The target is a HAD-IB family phosphatase from Erysipelothrix.

Target sequence: MNVYDFDKTIYDGDCATDFFFFSIKRNPKLLLAIKKLPFSFLRFKMKTISRTTMKESLYQYVKHIDHLESEVNDFWREHNHKIKGWYQLQKDESDLIISASPEFLIRPICEELGVHWMASKLDTHSGLYDGNNCYGEHKVPRYREFFTDEMMDDFYSDSLSDTPLAKLAKKAYLVKGNEIREWPLPALLDNETIYD

Starting nanobody, numbered sequentially along the chain: QVQLVESGGGLVQAGDSLRLSCAASGLTISKYVMGWFRQAPGREREFVASIFGDSPNTYGTDSVKGRFAISRDNAKNTMYLQMNSLKPEDTAVYYCAANRYLHSPDEFDYWGQGTQVTVSS

Predicted complex (target, then binder):
Amino acid sequence: MNVYDFDKTIYDGDCATDFFFFSIKRNPKLLLAIKKLPFSFLRFKMKTISRTTMKESLYQYVKHIDHLESEVNDFWREHNHKIKGWYQLQKDESDLIISASPEFLIRPICEELGVHWMASKLDTHSGLYDGNNCYGEHKVPRYREFFTDEMMDDFYSDSLSDTPLAKLAKKAYLVKGNEIREWPLPALLDNETIYD
Amino acid sequence: QVQLVESGGGLVQAGDSLRLSCAASGLTISKYVMGWFRQAPGREREFVASIFGDSPNTYGTDSVKGRFAISRDNAKNTMYLQMNSLKPEDTAVYYCAANRYLHSPDEFDYWGQGTQVTVSS
């Protein structure tokens, strides 16, 4: 089974960011729901709140989207061309996508691709996470919910923050744009977690 | 119409073995993520084990590790849970469940009615 990160790995960009701007362009009044976001971002930079808490302030706009499922379908109709060509050529029905992006965005595109998925559980009615953000070392418990002893075959990510998950693969690859490299061996031997 | 029917439950002594079966209709188990869950009285339903793809690579919680084994027979469209070295704490209703895509043990789309397993000391 091959495992992939989504954003900047198999998708050209960041889908949560793309969806934010797509939504604001269609309904600028959504900005009113996040007028406290600059405060939350400053508090995050000052380390008085977590990244998760700061992202919850951002995701307040989502709960004010009328017909969210339809908006997400429209979004992917315009953005599914950003799935990278190298992935389209090698995708397989047994693939697993594991992403820090919210489930409400990841689920529809993964189901369109015909692949399995794990993502950050965000309640779209409250804008609050349910559990840990699916990022870095927190991807390991999510993988281990189903795969207690199995190693992945190949693992692909754009970020060394995924090194904890990369250590569970037979082979790991670092993706830069459309360039695929071997995962740096020093990172695999290092006992420290690296965050972006 | 999807149906999942569990069988093989019963009353047994501590240390005994049981094999549960989940016969599926309306879906092809080789195309689905198949799982076993259990619920003891007064407790939340917990994940036991799942099988996905060509390989049975998930053992459930630590409490069942090395004692329970999940398997399937694709020709019979049936999933199994082999339960060995049963303990009174394994007493629960056991459910089989199915989902088209693997994403979370809390969010399976299809559920069986359950089969009772009772382990006496």

All structures and binding outcomes here are computed predictions, not measurements.

## Round 1: L102Q and S104K

Both mutations fall in the binder's CDR3. Leu102 packs against the target's His116, Met118, Phe146 and Phe147, while its backbone hydrogen-bonds to His116 and Trp117. Ser104 hydrogen-bonds to the target's Lys121.

With this pair, the starting design is predicted to remain by far the better binder. No reliable pose emerges. Glutamine may be too polar for those greasy neighbours, and lysine may repel Lys121, but the effects cannot be separated.

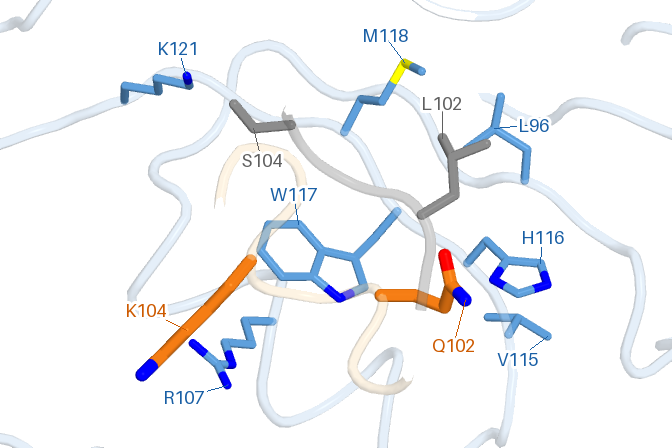
L102Q and S104K near the target's His116, Met118 and Lys121, with old side chains gray, new ones orange and target residues blue. Here and below, any dashes link polar atoms that lie close in one sampled model; the text goes by what most predictions agree on, which may be fewer bonds.

## Round 2: H103W

His103 in CDR3 rests against the target's Trp117, and its backbone hydrogen-bonds to Arg142.

H103W versus the starting design: much weaker predicted binding. The model cannot place the variant confidently, perhaps because the larger indole does not fit beside Trp117.

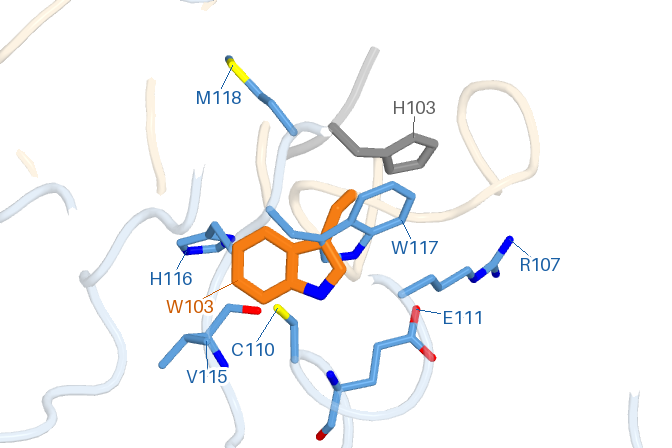
H103W with the target's Arg107, Glu111 and Trp117.

## Round 3: N57Y

Asn57 in CDR2 only grazes the target's Glu150.

The N57Y variant's predicted affinity rises above that of the starting design. Tyr57 lies against the target's Met1 and hydrogen-bonds to its backbone, so the longer side chain probably reaches surface that asparagine leaves unused. N57Y is carried forward.

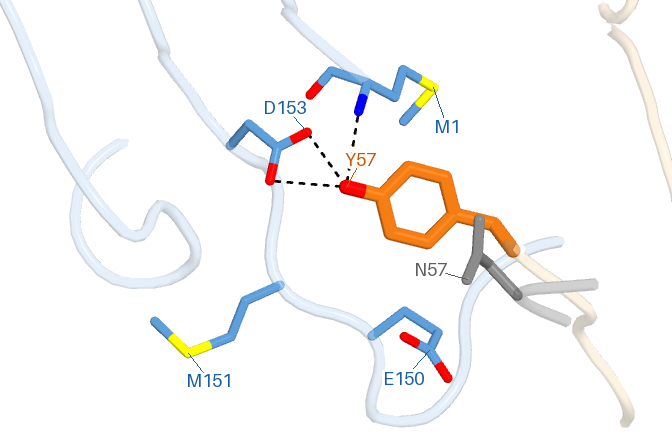
N57Y with the target's Met1 and Glu150.

## Round 4: Y101K and L102F

Tyr101 in CDR3 covers the target's Glu111, Gly114, Val115 and His116, hydrogen-bonding to the Glu111 backbone. Leu102 sits against His116, Phe146 and Phe147.

This pair on the target: a large predicted impairment. No dependable pose is found. Lysine gives up a flat ring and phenylalanine adds bulk, and either could be responsible.

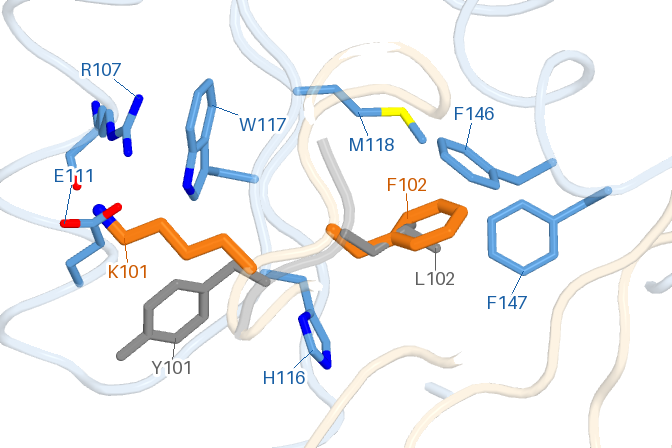
Y101K and L102F with the target's Glu111, His116 and Phe146.

## Round 5: Y57K and L102R

These mutations replace the binder's Tyr57, which contacts the target's Met1, and Leu102, which nestles among His116, Phe146 and Phe147.

If they go ahead, the best design so far is expected to remain much the better binder. The pose is uncertain. Burying arginine among aromatic rings may be costly, though losing the tyrosine could also contribute.

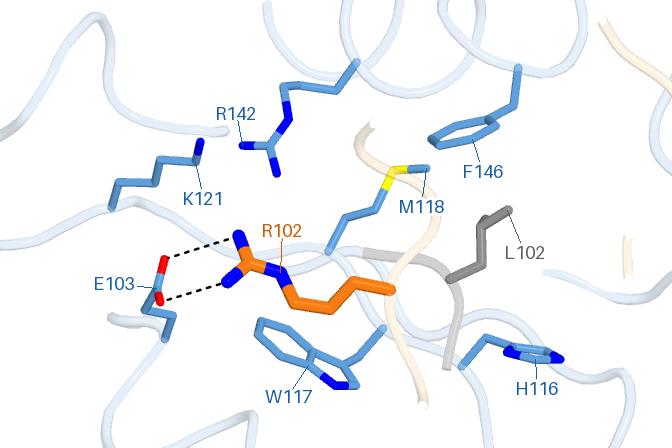
L102R with the target's His116, Met118 and Phe146.

## Round 6: L102K and H103D

The binder's Leu102 and His103 together meet the target strand bearing His116 and Trp117.

The pair versus the best design so far: far weaker in the prediction. No convincing complex forms. Charged side chains probably shed water here with little in return, although neither is tested alone.

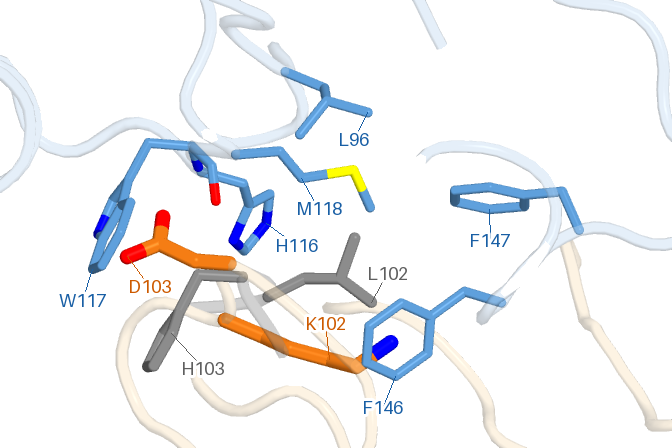
L102K and H103D with the target's His116, Trp117 and Phe146.

## Round 7: L102F

This time only Leu102 changes, in its niche among the target's His116, Phe146 and Phe147.

The variant's computed affinity sinks far below that of the best design so far, with no trustworthy pose. Hydrophobicity alone is apparently insufficient, and a rigid ring may be the wrong shape. This mutation could account for round 4 by itself.

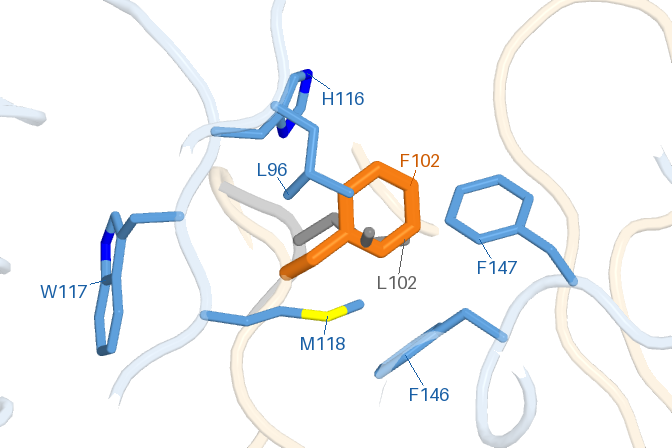
L102F with the target's Leu96, His116, Phe146 and Phe147.

## Round 8: D54Q

Asp54 in CDR2 lies near the target's Glu93, another negative charge.

D54Q on the target: a predicted impairment. The variant has no secure pose. Removing a repulsion would normally help, so the contacts do not explain this result.

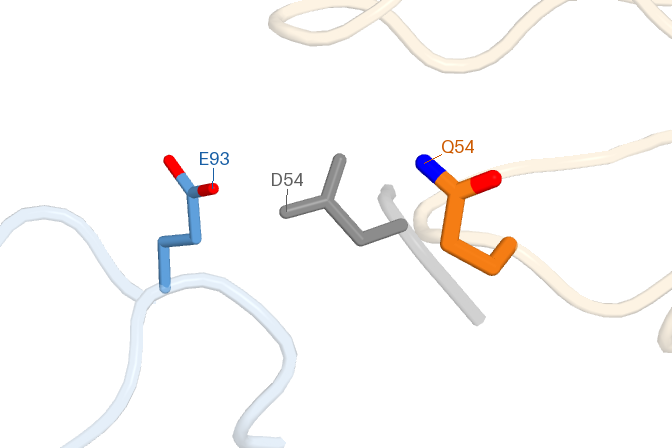
D54Q with the target's Glu93.

## Round 9: Y59F

Tyr59 in CDR2 leans on the target's Phe146 and Phe147, and the mutation removes only its hydroxyl.

If Y59F goes ahead, the best design so far is predicted to stay the better binder. Phe59 keeps no consistent contact with the target, suggesting that the hydroxyl helps position the ring.

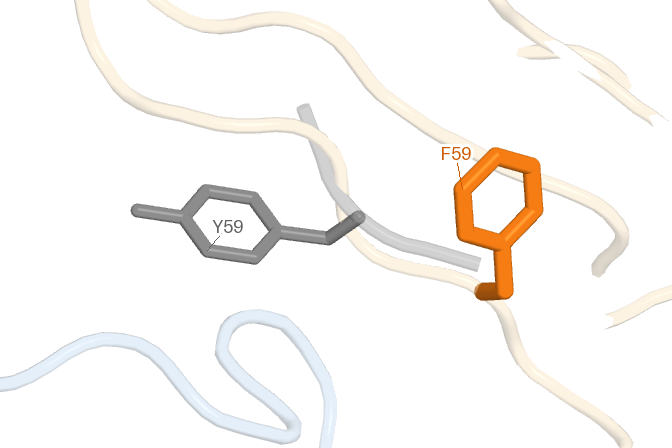
Y59F, with no target residue close enough to be drawn.

## Round 10: S50W

Ser50 in CDR2 just brushes the target's Phe146.

S50W versus the best design so far: stronger predicted binding. Trp50 packs against Phe146 and Phe147 and hydrogen-bonds to the Phe146 backbone. The indole probably fills a gap while supplying a donor. Elsewhere, the binder's Phe52 trades Phe147 for Glu93, Tyr101 gains Trp117, and Tyr57 leaves Met1. S50W is kept.

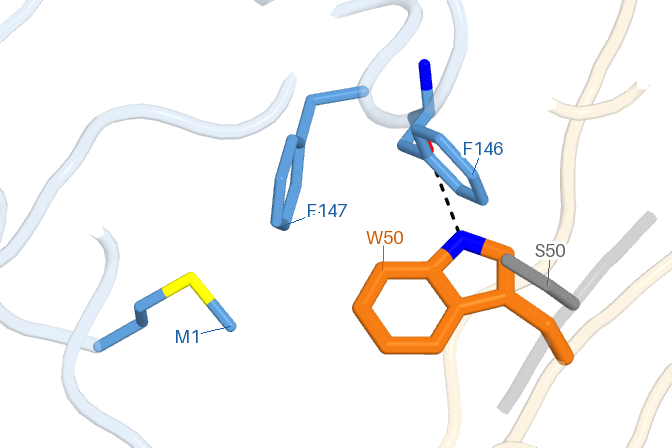
S50W with the target's Met1, Phe146 and Phe147.

## Round 11: Y101S

The binder's Tyr101 now spans the target's Glu111 and the stretch from Gly114 to Trp117.

The Y101S variant's predicted affinity falls well below that of the best design so far. Its placement is unreliable. Serine likely cannot cover this surface as a broad ring does.

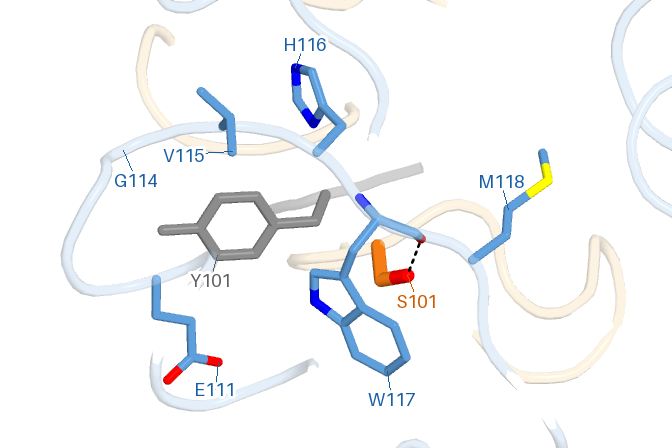
Y101S with the target's Glu111, Gly114, Val115 and His116.

## Round 12: L102F

L102F returns, now with Trp50 in the binder. Leu102 still touches the target's His116, Phe146 and Phe147.

L102F on the target: again a large predicted impairment. This time there is a pose, in which Phe102 keeps the backbone hydrogen bonds and adds Met1, Leu96 and Met118. Those contacts do not explain the loss, though the ring may be crowded.

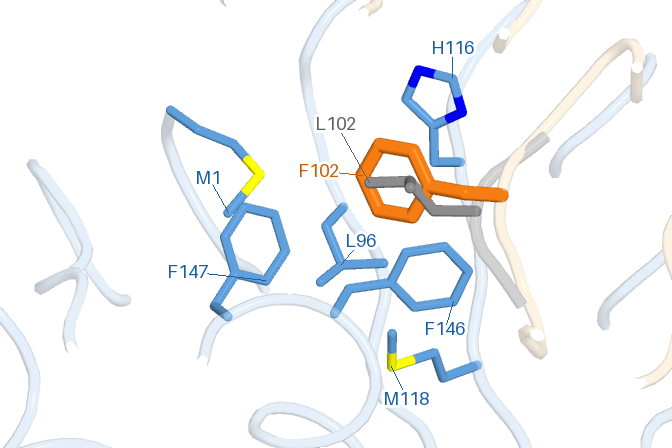
L102F with the target's Met1, Leu96, His116 and Met118.

## Round 13: N99M and P105I

In CDR3, Asn99 has no lasting target contact, while Pro105 sits against the target's Glu145 and Phe146.

With both mutations, the best design so far is predicted to be outperformed. Met99 lightly touches Phe146. Ile105 keeps the packing and adds a backbone hydrogen bond to Glu145, plausibly through the amide hydrogen that proline lacks. The binder's Lys31 gains a salt bridge to Glu93, and Tyr101 loses Trp117. Credit cannot be divided, and both mutations are kept.

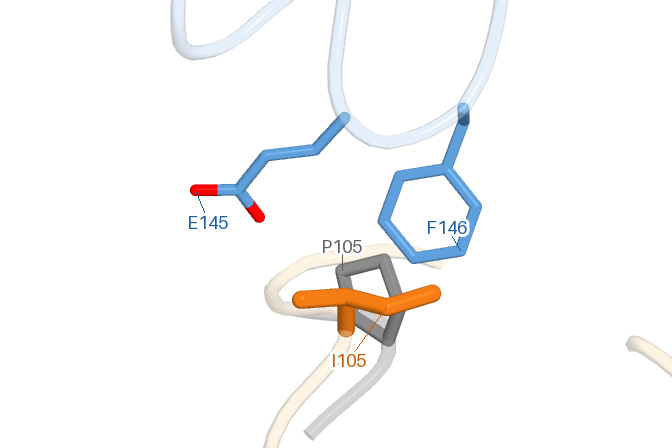
P105I with the target's Glu145 and Phe146.

## Round 14: T58I and L102M

Thr58 in CDR2 skims the target's Thr148 and Glu150. Leu102 now packs against His116 and Phe146.

The pair versus the best design so far: stronger, by prediction. Ile58 remains peripheral, while Met102 keeps the backbone bonds and also reaches Met1, Leu96 and Phe147. The binder's Met99 settles onto Phe146, and the Lys31 salt bridge disappears. Flexible, nonpolar methionine may fit where phenylalanine cannot, but its effect is not isolated. Both are carried forward.

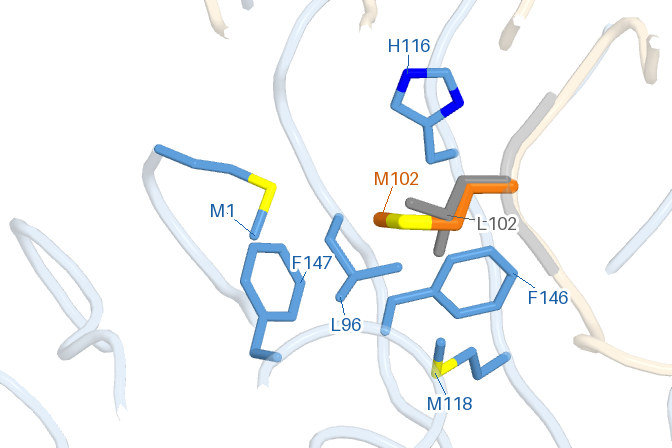
L102M with the target's Met1, Leu96, His116 and Phe147.

## Round 15: I105V

The binder's Ile105 contacts the target's Glu145 and Phe146, with a backbone hydrogen bond to Glu145.

The I105V variant's computed affinity stays about level with that of the best design so far. Valine preserves these contacts, so the extra carbon seems dispensable. Ile105 stays.

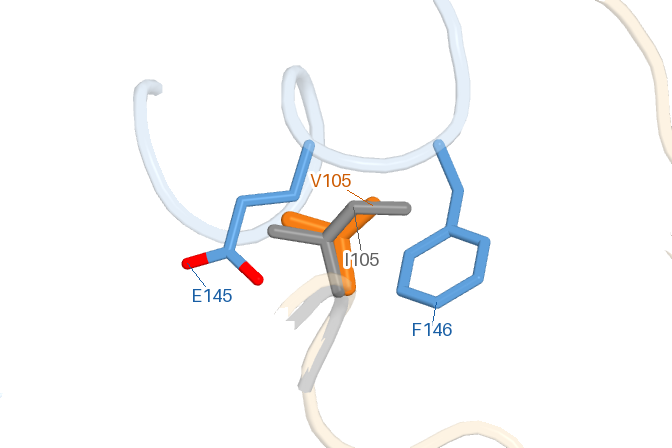
I105V with the target's Glu145 and Phe146.

## Round 16: S104F

The binder's Ser104 still hydrogen-bonds to the target's Lys121.

S104F on the target: a large predicted impairment. Phe104 presses against Lys121 and Arg142 without that bond. The binder's Met102 gains Met118, but Gly60 loses its backbone hydrogen bond to Thr148. A small polar residue probably suits this charged spot better.

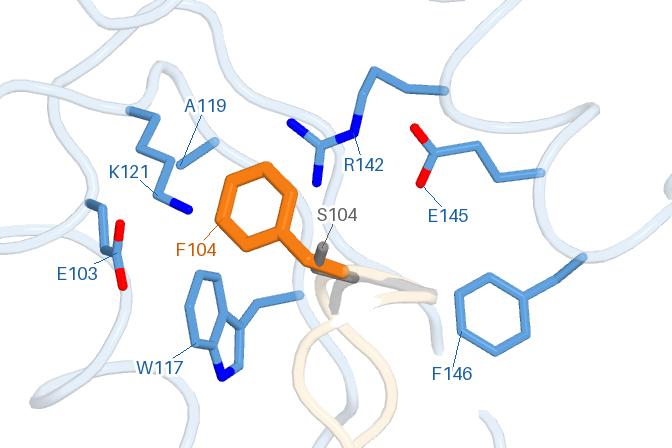
S104F with the target's Lys121 and Arg142.

## Round 17: W50I and I105S

The binder's Trp50 engages the target's Phe146 and Phe147, and Ile105 packs against Glu145 and Phe146.

If both mutations go ahead, the best design so far is expected to remain far the better binder. Ile50 retains only packing on Phe146. Ser105 keeps the backbone bond and adds a side-chain bond to Glu145, but no longer packs against it. The binder's Tyr59 and Gly60 lose hydrogen bonds to Arg144 and Thr148, and Phe52 moves from Glu93 to Met1. Thinner cover around Phe146 is a plausible cause, with either mutation possibly to blame.

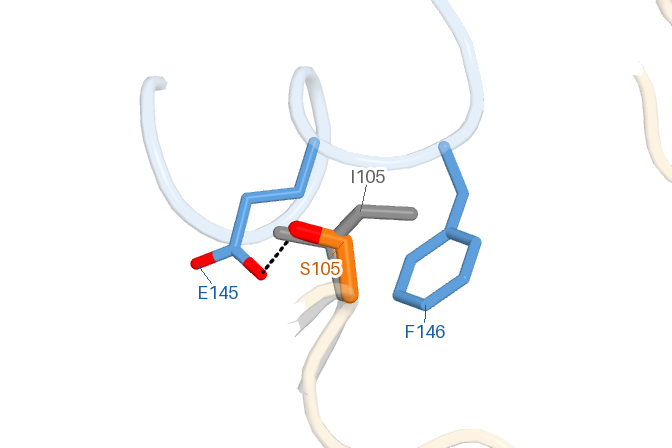
I105S with the target's Glu145 and Phe146.

## The overall best design

The round 14 design carries S50W, N57Y, T58I, N99M, L102M and P105I. It has a confidently modelled interface and is predicted to bind far better than the starting nanobody.

Final sequence: QVQLVESGGGLVQAGDSLRLSCAASGLTISKYVMGWFRQAPGREREFVAWIFGDSPYIYGTDSVKGRFAISRDNAKNTMYLQMNSLKPEDTAVYYCAAMRYMHSIDEFDYWGQGTQVTVSS

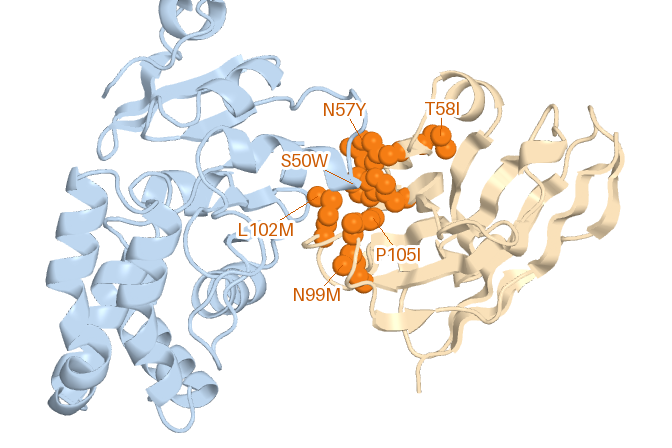
The final complex, with the target pale blue, the binder pale orange and side chains that differ from the start as orange spheres.

## What this target wants

The predictions favor enclosing the target's Phe146 in aromatic and aliphatic side chains, supplied by the binder's Phe47, Trp50, Tyr59, Met99, Met102, Ile105 and Phe108. Trp50 and Tyr59 also hydrogen-bond to the target backbone, at Phe146 and Arg144 respectively. Binder position 105 takes isoleucine or valine about equally, and 57 favors tyrosine, which ends up against the target's Phe147 and Glu150.

Along the target's His116 and Trp117 strand, the predictions favor tyrosine at binder position 101, methionine or leucine at 102 with its backbone bonds intact, and histidine at 103. Serine at 104 suits the target's Lys121.

They disfavor phenylalanine at 102 or 104, tryptophan at 103, serine at 101, and removing Asp54 or the Tyr59 hydroxyl. Polar or charged residues at 102 also look best avoided, although each was tried only alongside another mutation.